Antibody recognition of the sulfurtransferase subunit TusD

The target is TusD from Alteromonadales, a subunit of a bacterial sulfurtransferase complex. The site addressed here combines a helix bearing several charged side chains with neighboring loops and strands, which offer nonpolar surface and exposed backbone.

Target sequence: MSTFIIQVNGSAYGDSAAFHALKFTEAAIQAGHSVLRVFFYQDGVFNSSSLGAPASDEFNLYRAWLDLADRHGLELVNCVSAALRRGMLSDAEAREQGLDHWNVAPTVVMGGLGELVTGLVKADRLVCF

Starting antibody Fv: VH: QVQLQESGPGLVKPSETLSLTCTVSGFPNNLPSMHWVRQAPGKGLEWLGVIQSLIRTYYNTPFTSRLTISVDTSKNQFSLKLSSVTAADTAVYYCARLLNTGFKHWGQGTLVTVSS VL: EIVLTQSPDFQSVTPKEKVTITCRASQSVGSFLHWYQQKPDQSPKLLIKHTNTLQSGIPSRFSGSGSGTDFTLTINSLEAEDAATYYCQQFNAYPFTFGQGTKLEIK

Predicted starting complex, target first:
């Protein structure tokens, strides 16, 4: 049994990195490993957008991440600076900018890069996609 | 299977502190959030607060001065403390584990009566 | 805080009939709304998540719709076991809030 942090740099659509990160995360948990958190960084923050509108027959990666997190108690974390630069805001961040709408649910943690690299010293592996 | 069990005194005197524990079993390897919800007899559900990422707390506005939610990761236990209670705090108290999209796992609830 | 107002507060209904329960939010919650069922002396049970997604294990006679401020829970053919109290809950912003509840009874 190993303990993982999963970093997702790839955007939700238009490349396969985020899909592979989702499948790896599920497989690692099914194999009996621990996944402490999934960290969305760079373009990976787009995975947390509730406003994506894939075609009805396409895989909905936003809903898949939420479903996986619900099933396994996973913590989903946005890098707050990467998210803000890309227009990915939760209610708190939107209000600080004087906005009254947002696209990231409050259950996705808006965290710092420090949470990726120093948050839990128990992680055996960092896997990046 | 994840299971949640509330425990604590069923009777608390006015002005004292209500203290409850939620023990998590079945799948305790990641406890990113635990919510507390209460329901006064014959009334609706009232969200009290959450501890998220084991350190980040949010409390419902009426409770910000009286409520503390905390976690002991070595025991897989979450705690709720509500100070200066009155009869209005009589309710069934639930712990519930939010999994990003809803309150899927609820404890059985424990009735706490505030009475002299 | 976002106030959710359900309608009706109480309804007595005949089995096999269609039941509609509404939830109105004081400000937009987008699609971030859940529906719960609670039977006497039981914990609440998640029925519909994220406006219209049926929770695993919930009968297909339940459905949800709406967006923004106006949401609807529909039971298309009421069964006797559906007698319960139903709550909407928004998760758009902290503090999370519930509607006041709608109690359904069987005639």
């Amino acid at each position: 049994m190993s303990t993982f942090i999963i970093q997702v740099n790839g955007s939700a659509y238009g490349d396969s990195a985020a899909f592979h990160a989702l499948k790896f995360t599920e497989a690692a948990i099914q194999a009996g490993h621990s996944v402490l958190r999934v960290f969305f960084y760079q373009d990976g923050v787009f995975n947390s957008s509730s406003l994506g509108a894939p075609a009805s027959d396409e895989f909905n990666l936003y809903r898949a991440w939420l479903d996986l997190a619900d099933r396994h108690g996973l913590e989903l974390v946005n890098c707050v600076s990467a998210a803000l630069r890309r227009g990915m805001l939760s209610d708190a961040e939107a209000r600080e900018q004087g906005l009254d709408h947002w696209n990231v649910a409050p259950t996705v943690v808006m965290g710092g890069l420090g949470e990726l690299v120093t948050g839990l010293v128990k992680a055996d592996r960092l896997v990046c996609f | 299977q994840v299971q949640l069990q509330e425990s604590g005194p069923g009777l608390v005197k006015p002005s004292e502190t209500l203290s409850l524990t939620c023990t998590v079993s079945g799948f305790p390897n990641n406890l990113p959030s635990m919510h507390w919800v209460r329901q006064a007899p014959g009334k609706g559900l009232e969200w009290l607060g959450v501890i998220q990422s084991l350190i980040r707390t949010y409390y419902n506005t009426p409770f910000t001065s009286r409520l503390t939610i905390s976690v002991d990761t070595s025991k897989n236990q979450f705690s709720l403390k509500l100070s200066s209670v009155t009869a209005a705090d009589t309710a069934v108290y639930y712990c519930a584990r939010l999994l990003n999209t809803g309150f899927k796992h609820w404890g059985q609830g424990t009735l706490v009566t505030v009475s002299s | 805080e976002i106030v959710l107002t359900q309608s009706p507060d109480f309804q007595s209904v005949t089995p096999k009939e269609k039941v509609t329960i509404t939830c109105r939010a004081s400000q937009s919650v987008g699609s971030f709304l859940h529906w719960y069922q609670q039977k006497p002396d039981q914990s609440p049970k998640l029925l519909i998540k994220h406006t219209n997604t049926l929770q695993s294990g919930i009968p297909s006679r339940f459905s949800g719709s709406g967006s923004g401020t106006d949401f609807t829970l529909t039971i298309n053919s009421l069964e006797a076991e559906d007698a319960a109290t139903y709550y909407c809950q928004q998760f758009n912003a902290y503090p999370f809030t519930f509607g006041q509840g709608t109690k359904l009874e069987i005639k």

Residues are numbered sequentially along each chain, not by an antibody convention. Every structure and every statement about binding here comes from computation, not measurement.

In the starting model, the heavy-chain CDR-H3 loop meets target Leu66 and Asp70 on the helix and Thr107 on a nearby loop. CDR-H2 reaches target Glu75, Pro106 and Val109, while the light chain covers a patch that includes target Arg63, Asp67, Trp102 and Pro106. This Fv is the first working design, and each variant is made from, and compared with, the working design current at the time.

1. Heavy-chain F27L/R56A is combined with light-chain H50L. Heavy-chain Phe27 rests on target His72, heavy-chain Arg56 grazes target Val109, Met110 and Glu115, and light-chain His50 hydrogen-bonds to target Tyr62 and Arg63. Predicted binding is greatly reduced, and the variant is dropped. No reliable model of the complex emerges, and the loss cannot be divided among the three replacements.

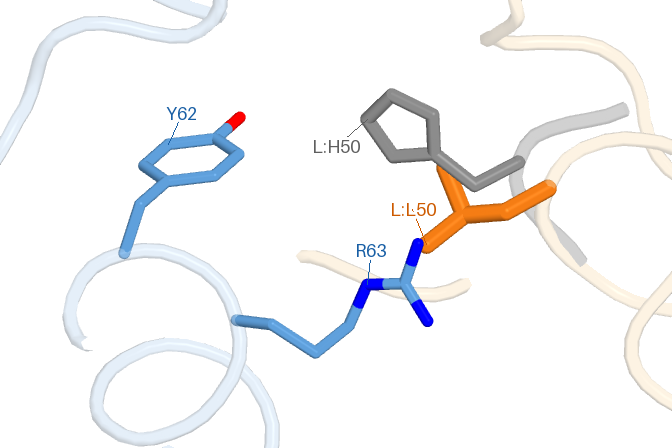
Light-chain H50L beside target Tyr62 and Arg63, with the old side chain gray, the new one orange and the target's residues blue. Dashes in these pictures mark polar contacts in a single prediction; the text follows the consensus of the predictions, so the two can differ.

2. Heavy-chain N30I/Q52S accompanies light-chain H50Q. Heavy-chain Asn30 lightly touches target Val35, Leu36 and Gly73, while heavy-chain Gln52 hydrogen-bonds to the backbone of target Pro106 and lies against Val109. Light-chain His50 bonds to target Tyr62 and Arg63. The variant ranks far worse and is set aside. Its binding geometry is uncertain, so lost hydrogen bonds are only a possible cause.

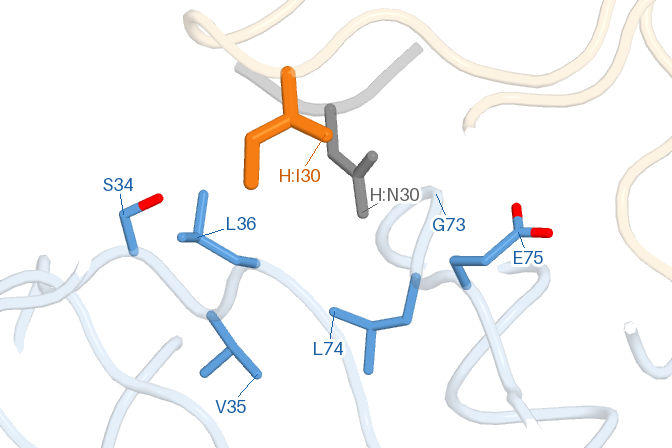
Heavy-chain N30I near target Val35, Leu36 and Gly73.

3. Heavy-chain Q52I alone replaces the CDR-H2 glutamine that contacts target Pro106 and Val109. Predicted affinity falls sharply, so glutamine stays. The antibody cannot be placed with confidence. Isoleucine could suit a valine neighbor, but it branches close to the backbone and its side chain cannot hydrogen-bond, which suggests that the reach and amide group of glutamine matter.

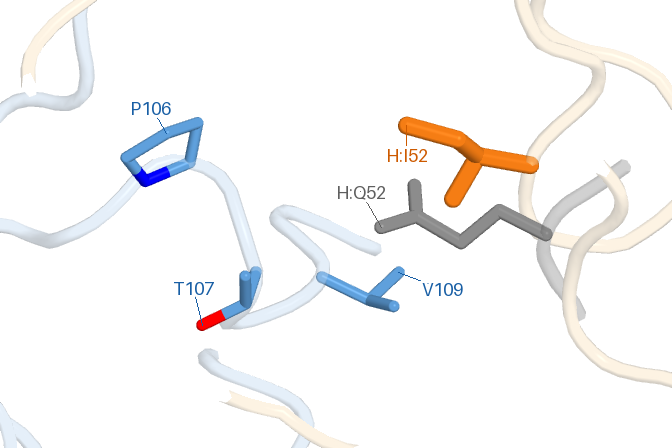
Heavy-chain Q52I with target Pro106, Thr107 and Val109.

4. Heavy-chain R56D reverses the charge of a CDR-H2 residue in marginal contact with target Val109, Met110 and Glu115. Predicted binding is weaker, and arginine is retained. There is no dependable structure to inspect, but repulsion from target Glu115 is plausible, since charges interact without close packing.

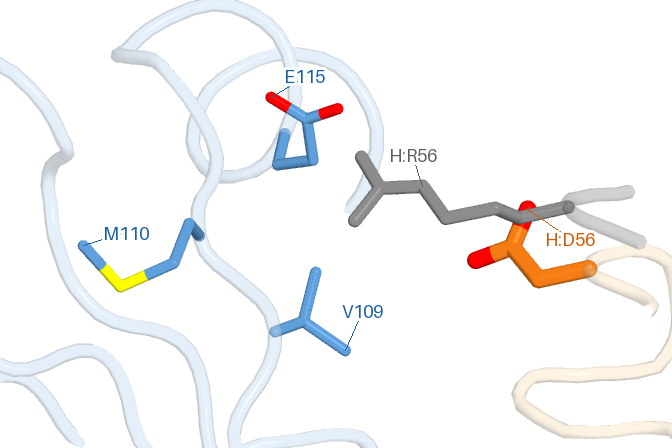
Heavy-chain R56D with target Val109, Met110 and Glu115.

5. Heavy-chain L99Y is joined by light-chain H50D/F91Y. Heavy-chain Leu99 lies against target Asp70, light-chain His50 bonds to target Tyr62 and Arg63, and light-chain Phe91 skims target Ala105 and Pro106. Predicted binding is essentially unchanged, and the working design stands. The tyrosines make much the same contacts as their predecessors, while light-chain Asp50 finds no lasting partner. The histidine's hydrogen bonds thus seem dispensable in this combination, perhaps offset by a new bond from the backbone of heavy-chain Ser53 to target Glu75.

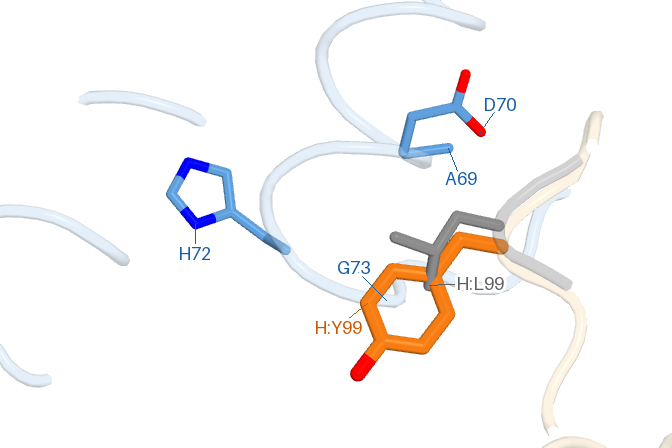
Heavy-chain L99Y near target Ala69, Asp70, His72 and Gly73.

6. Heavy-chain N100H alters a CDR-H3 asparagine that sits among target Leu66, Ala69 and Thr107 and hydrogen-bonds to Thr107 and the Leu74 backbone. Predicted binding is improved, and this becomes the working design. Histidine contacts target Leu66, Leu76, Thr107 and Val108, bonding to Thr107 through its side chain and to Asp70 through its backbone. The ring probably fills this largely nonpolar recess more fully while still satisfying a polar partner.

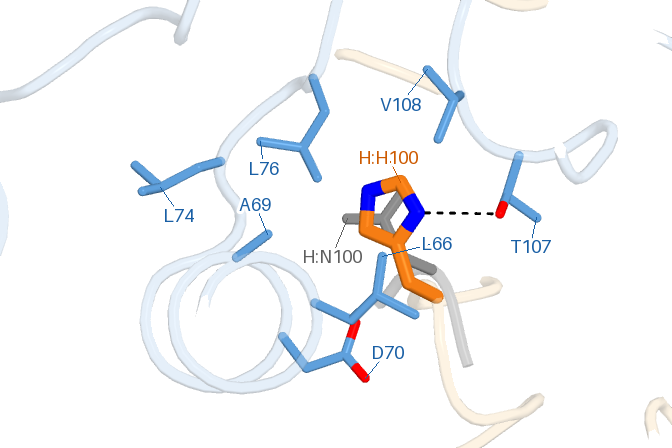
Heavy-chain N100H among target Leu66, Asp70, Leu76, Thr107 and Val108.

7. Heavy-chain P32R/T101R replaces a proline resting on target Glu75 and a threonine whose side chain and backbone both bond to target Asp70. The pair is computed to be unfavorable and is not kept. Heavy-chain Arg32 and Arg101 form salt bridges with target Glu75 and Asp67, respectively. However, the former also approaches positively charged target Arg37 and Lys122, and the threonine's hydroxyl bond is gone. These costs may outweigh the new ion pairs.

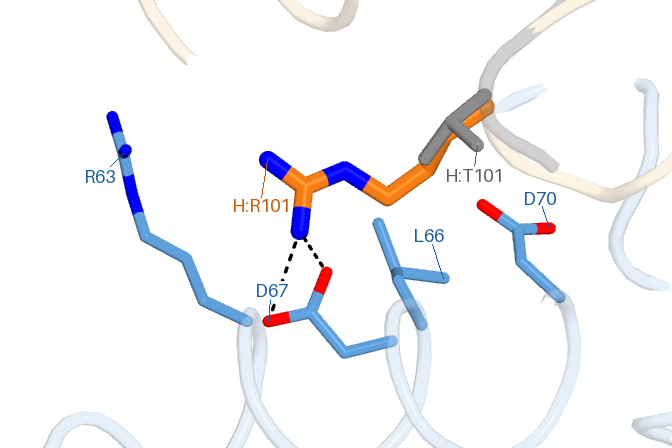
Heavy-chain T101R beside target Arg63, Leu66, Asp67 and Asp70.

8. Heavy-chain Q52W/L99H/H100S changes the glutamine bonded to target Pro106, the leucine on target Asp70 and the histidine in the recess. Predicted binding is much weaker, and none of these replacements is carried forward. No trustworthy arrangement of the complex is found. Variants 3 and 6 make the loss of the glutamine and histidine likely contributors, though neither is isolated here.

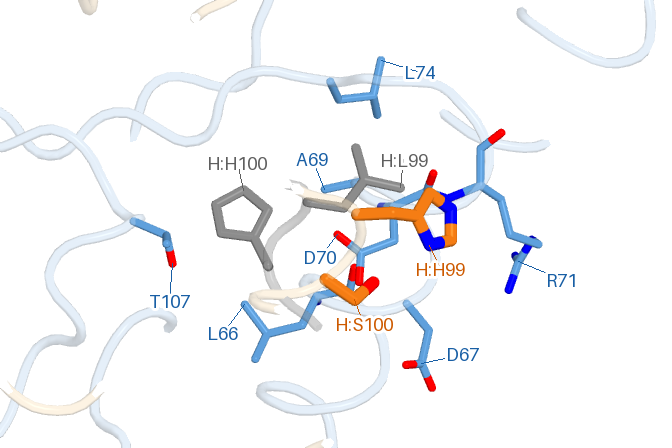
Heavy-chain L99H/H100S, laid onto the earlier design's pose, with target Leu66, Asp70 and Thr107.

9. Heavy-chain P32D/S53D changes two neighbors of target Glu75: the proline lies against it, and the serine hydrogen-bonds to it while touching target Glu115. Predicted affinity falls steeply, leaving the working design in place. The model gives no dependable contacts, but two carboxylates introduced beside target glutamates would be expected to meet repulsion.

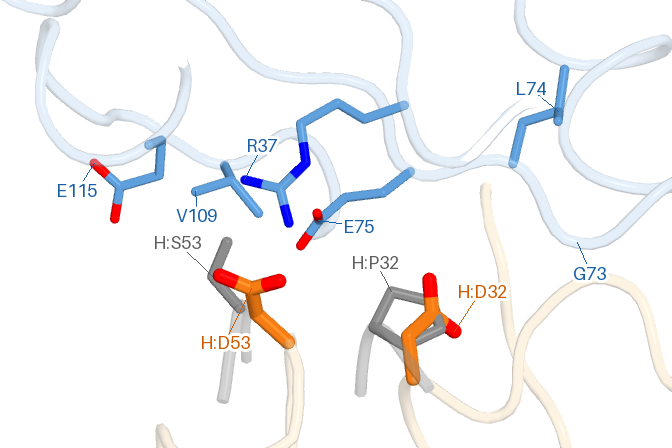
Heavy-chain P32D/S53D with target Arg37, Glu75 and Glu115.

10. Heavy-chain T101S is paired with light-chain F91M. The threonine packs against and bonds to target Asp70, whereas the phenylalanine only brushes target Pro106. The variant ranks better and becomes the working design. Serine keeps a hydrogen bond to target Asp70, methionine reaches target Thr107, and heavy-chain Leu99 gains contacts with target Gly73 and Thr107. Smaller or more flexible side chains may let the loops settle more closely, but neither replacement can be credited alone.

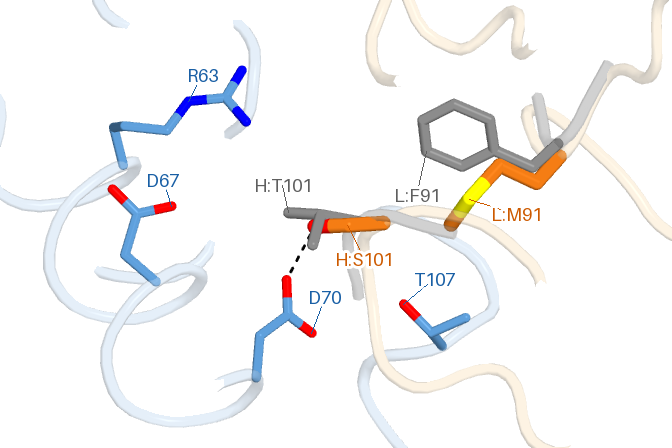
Heavy-chain T101S and light-chain F91M with target Asp67, Asp70 and Thr107.

11. Heavy-chain P32G/L99G/K104R replaces a proline and a lysine that now lack stable target contacts, along with the leucine that touches target Asp70 and Gly73 and bonds through its backbone to Thr107. Predicted affinity rises, and all three replacements enter the working design. The glycines make little contact, and heavy-chain Arg104 lies against target Arg71 despite their like charge. In CDR-H1, heavy-chain Phe27, Pro28 and Asn29 gain packing on target His72, Ser34 and Leu36, respectively. Contacts at the replaced positions do not explain the gain, which may come from a reseating of the loops.

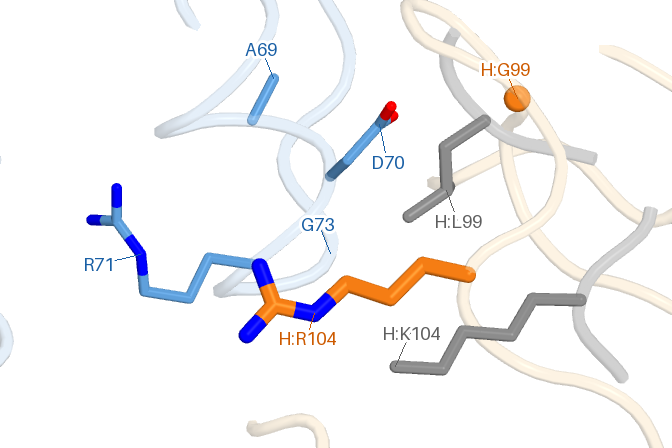
Heavy-chain L99G/K104R near target Asp70, Arg71 and Gly73.

12. Heavy-chain N29D/H100Y is combined with light-chain F32Q. The asparagine bonds to the backbone of target Val35 and touches Leu36, the histidine occupies the recess, and the phenylalanine rests on target Ser50 and Ala105. The variant ranks about level with the working design and is not adopted. Tyrosine fills the same recess and bonds to the backbone of target Leu76, and glutamine bonds to target Tyr62, but aspartate loses the bond to target Val35. Gains and losses may cancel.

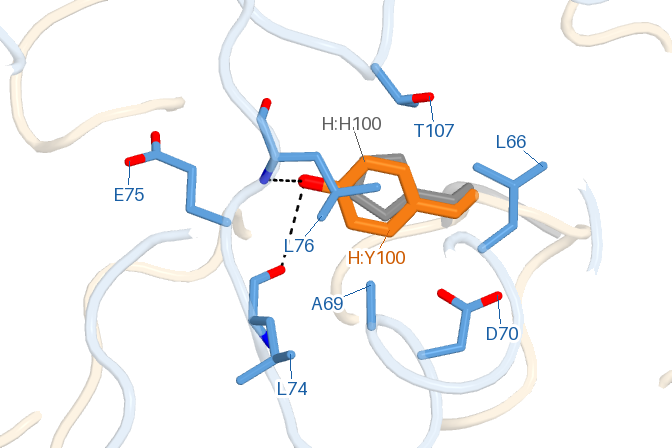
Heavy-chain H100Y among target Leu66, Ala69, Asp70, Leu76 and Thr107.

13. Heavy-chain G99N adds a side chain where glycine scarcely meets target Asp70 and Thr107. Predicted binding is reduced, so glycine remains. Asparagine bonds to the backbone of target Ala69 and packs against Ala69, Asp70 and Gly73. Other contacts shift too, with heavy-chain Pro28 leaving target Ser34 and heavy-chain His100 losing its packing on target Asp70. The local gains probably come at the expense of the wider fit.

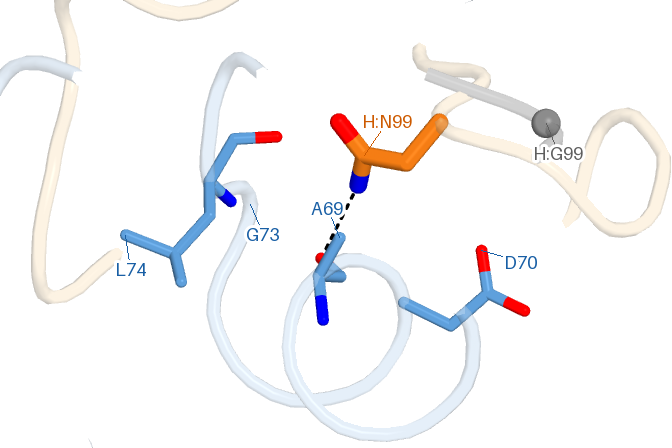
Heavy-chain G99N with target Ala69, Asp70, Gly73 and Leu74.

14. Heavy-chain P28K/Q52D replaces the proline on target Ser34 and the glutamine bonded to target Pro106. The variant ranks worse and is discarded. Lysine makes only glancing contacts, and aspartate still touches target Val109 but loses the bond to the Pro106 backbone. Aspartate is shorter than glutamine and cannot ordinarily donate a side-chain hydrogen bond, which may explain part of the loss, although the lysine could also contribute.

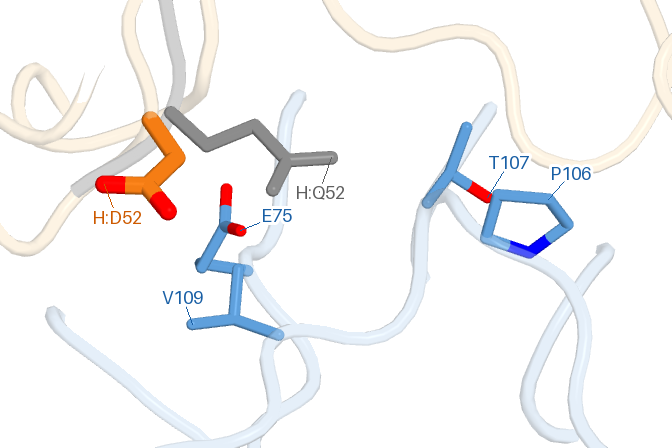
Heavy-chain Q52D with target Glu75, Pro106, Thr107 and Val109.

The best design is variant 11, which carries heavy-chain P32G/L99G/N100H/T101S/K104R and light-chain F91M. Its predicted binding is far stronger than that of the starting Fv, and its interface is modelled with confidence.

Final sequence: VH: QVQLQESGPGLVKPSETLSLTCTVSGFPNNLGSMHWVRQAPGKGLEWLGVIQSLIRTYYNTPFTSRLTISVDTSKNQFSLKLSSVTAADTAVYYCARLGHSGFRHWGQGTLVTVSS VL: EIVLTQSPDFQSVTPKEKVTITCRASQSVGSFLHWYQQKPDQSPKLLIKHTNTLQSGIPSRFSGSGSGTDFTLTINSLEAEDAATYYCQQMNAYPFTFGQGTKLEIK

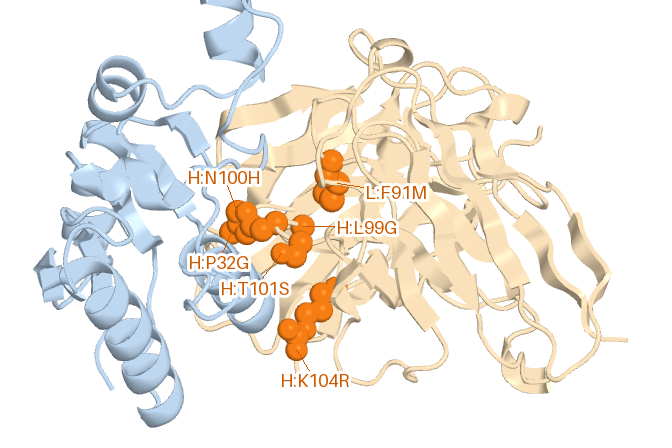
The final complex, with the target pale blue, the antibody pale orange and the side chains that differ from the start as orange spheres.

The predictions favor an interface centered on heavy-chain position 100, where a ring able to hydrogen-bond fills the recess formed by target Leu66, Leu76, Thr107 and Val108. Histidine has the clearest support, and tyrosine is tolerated in combination. In CDR-H2, they favor heavy-chain Gln52 for its bond to the target Pro106 backbone, a neutral serine at position 53 for target Glu75, and arginine at position 56, which forms a salt bridge with target Glu115 in the final model.

Around this center, small or flexible residues are favored: glycine at heavy-chain 32 and 99, serine at heavy-chain 101 and methionine at light-chain 91, although each enters alongside other replacements. Light-chain Tyr94 and Phe96 cover target Pro106, and light-chain Lys49 pairs with target Asp67, but these positions are untested.

The predictions disfavor replacing heavy-chain Gln52, placing acidic side chains near target Glu75 and Glu115, and putting arginines at heavy-chain 32 and 101 together. They also favor glycine over asparagine at heavy-chain 99, which suggests that on this surface an added hydrogen bond helps only if the surrounding loops keep their fit.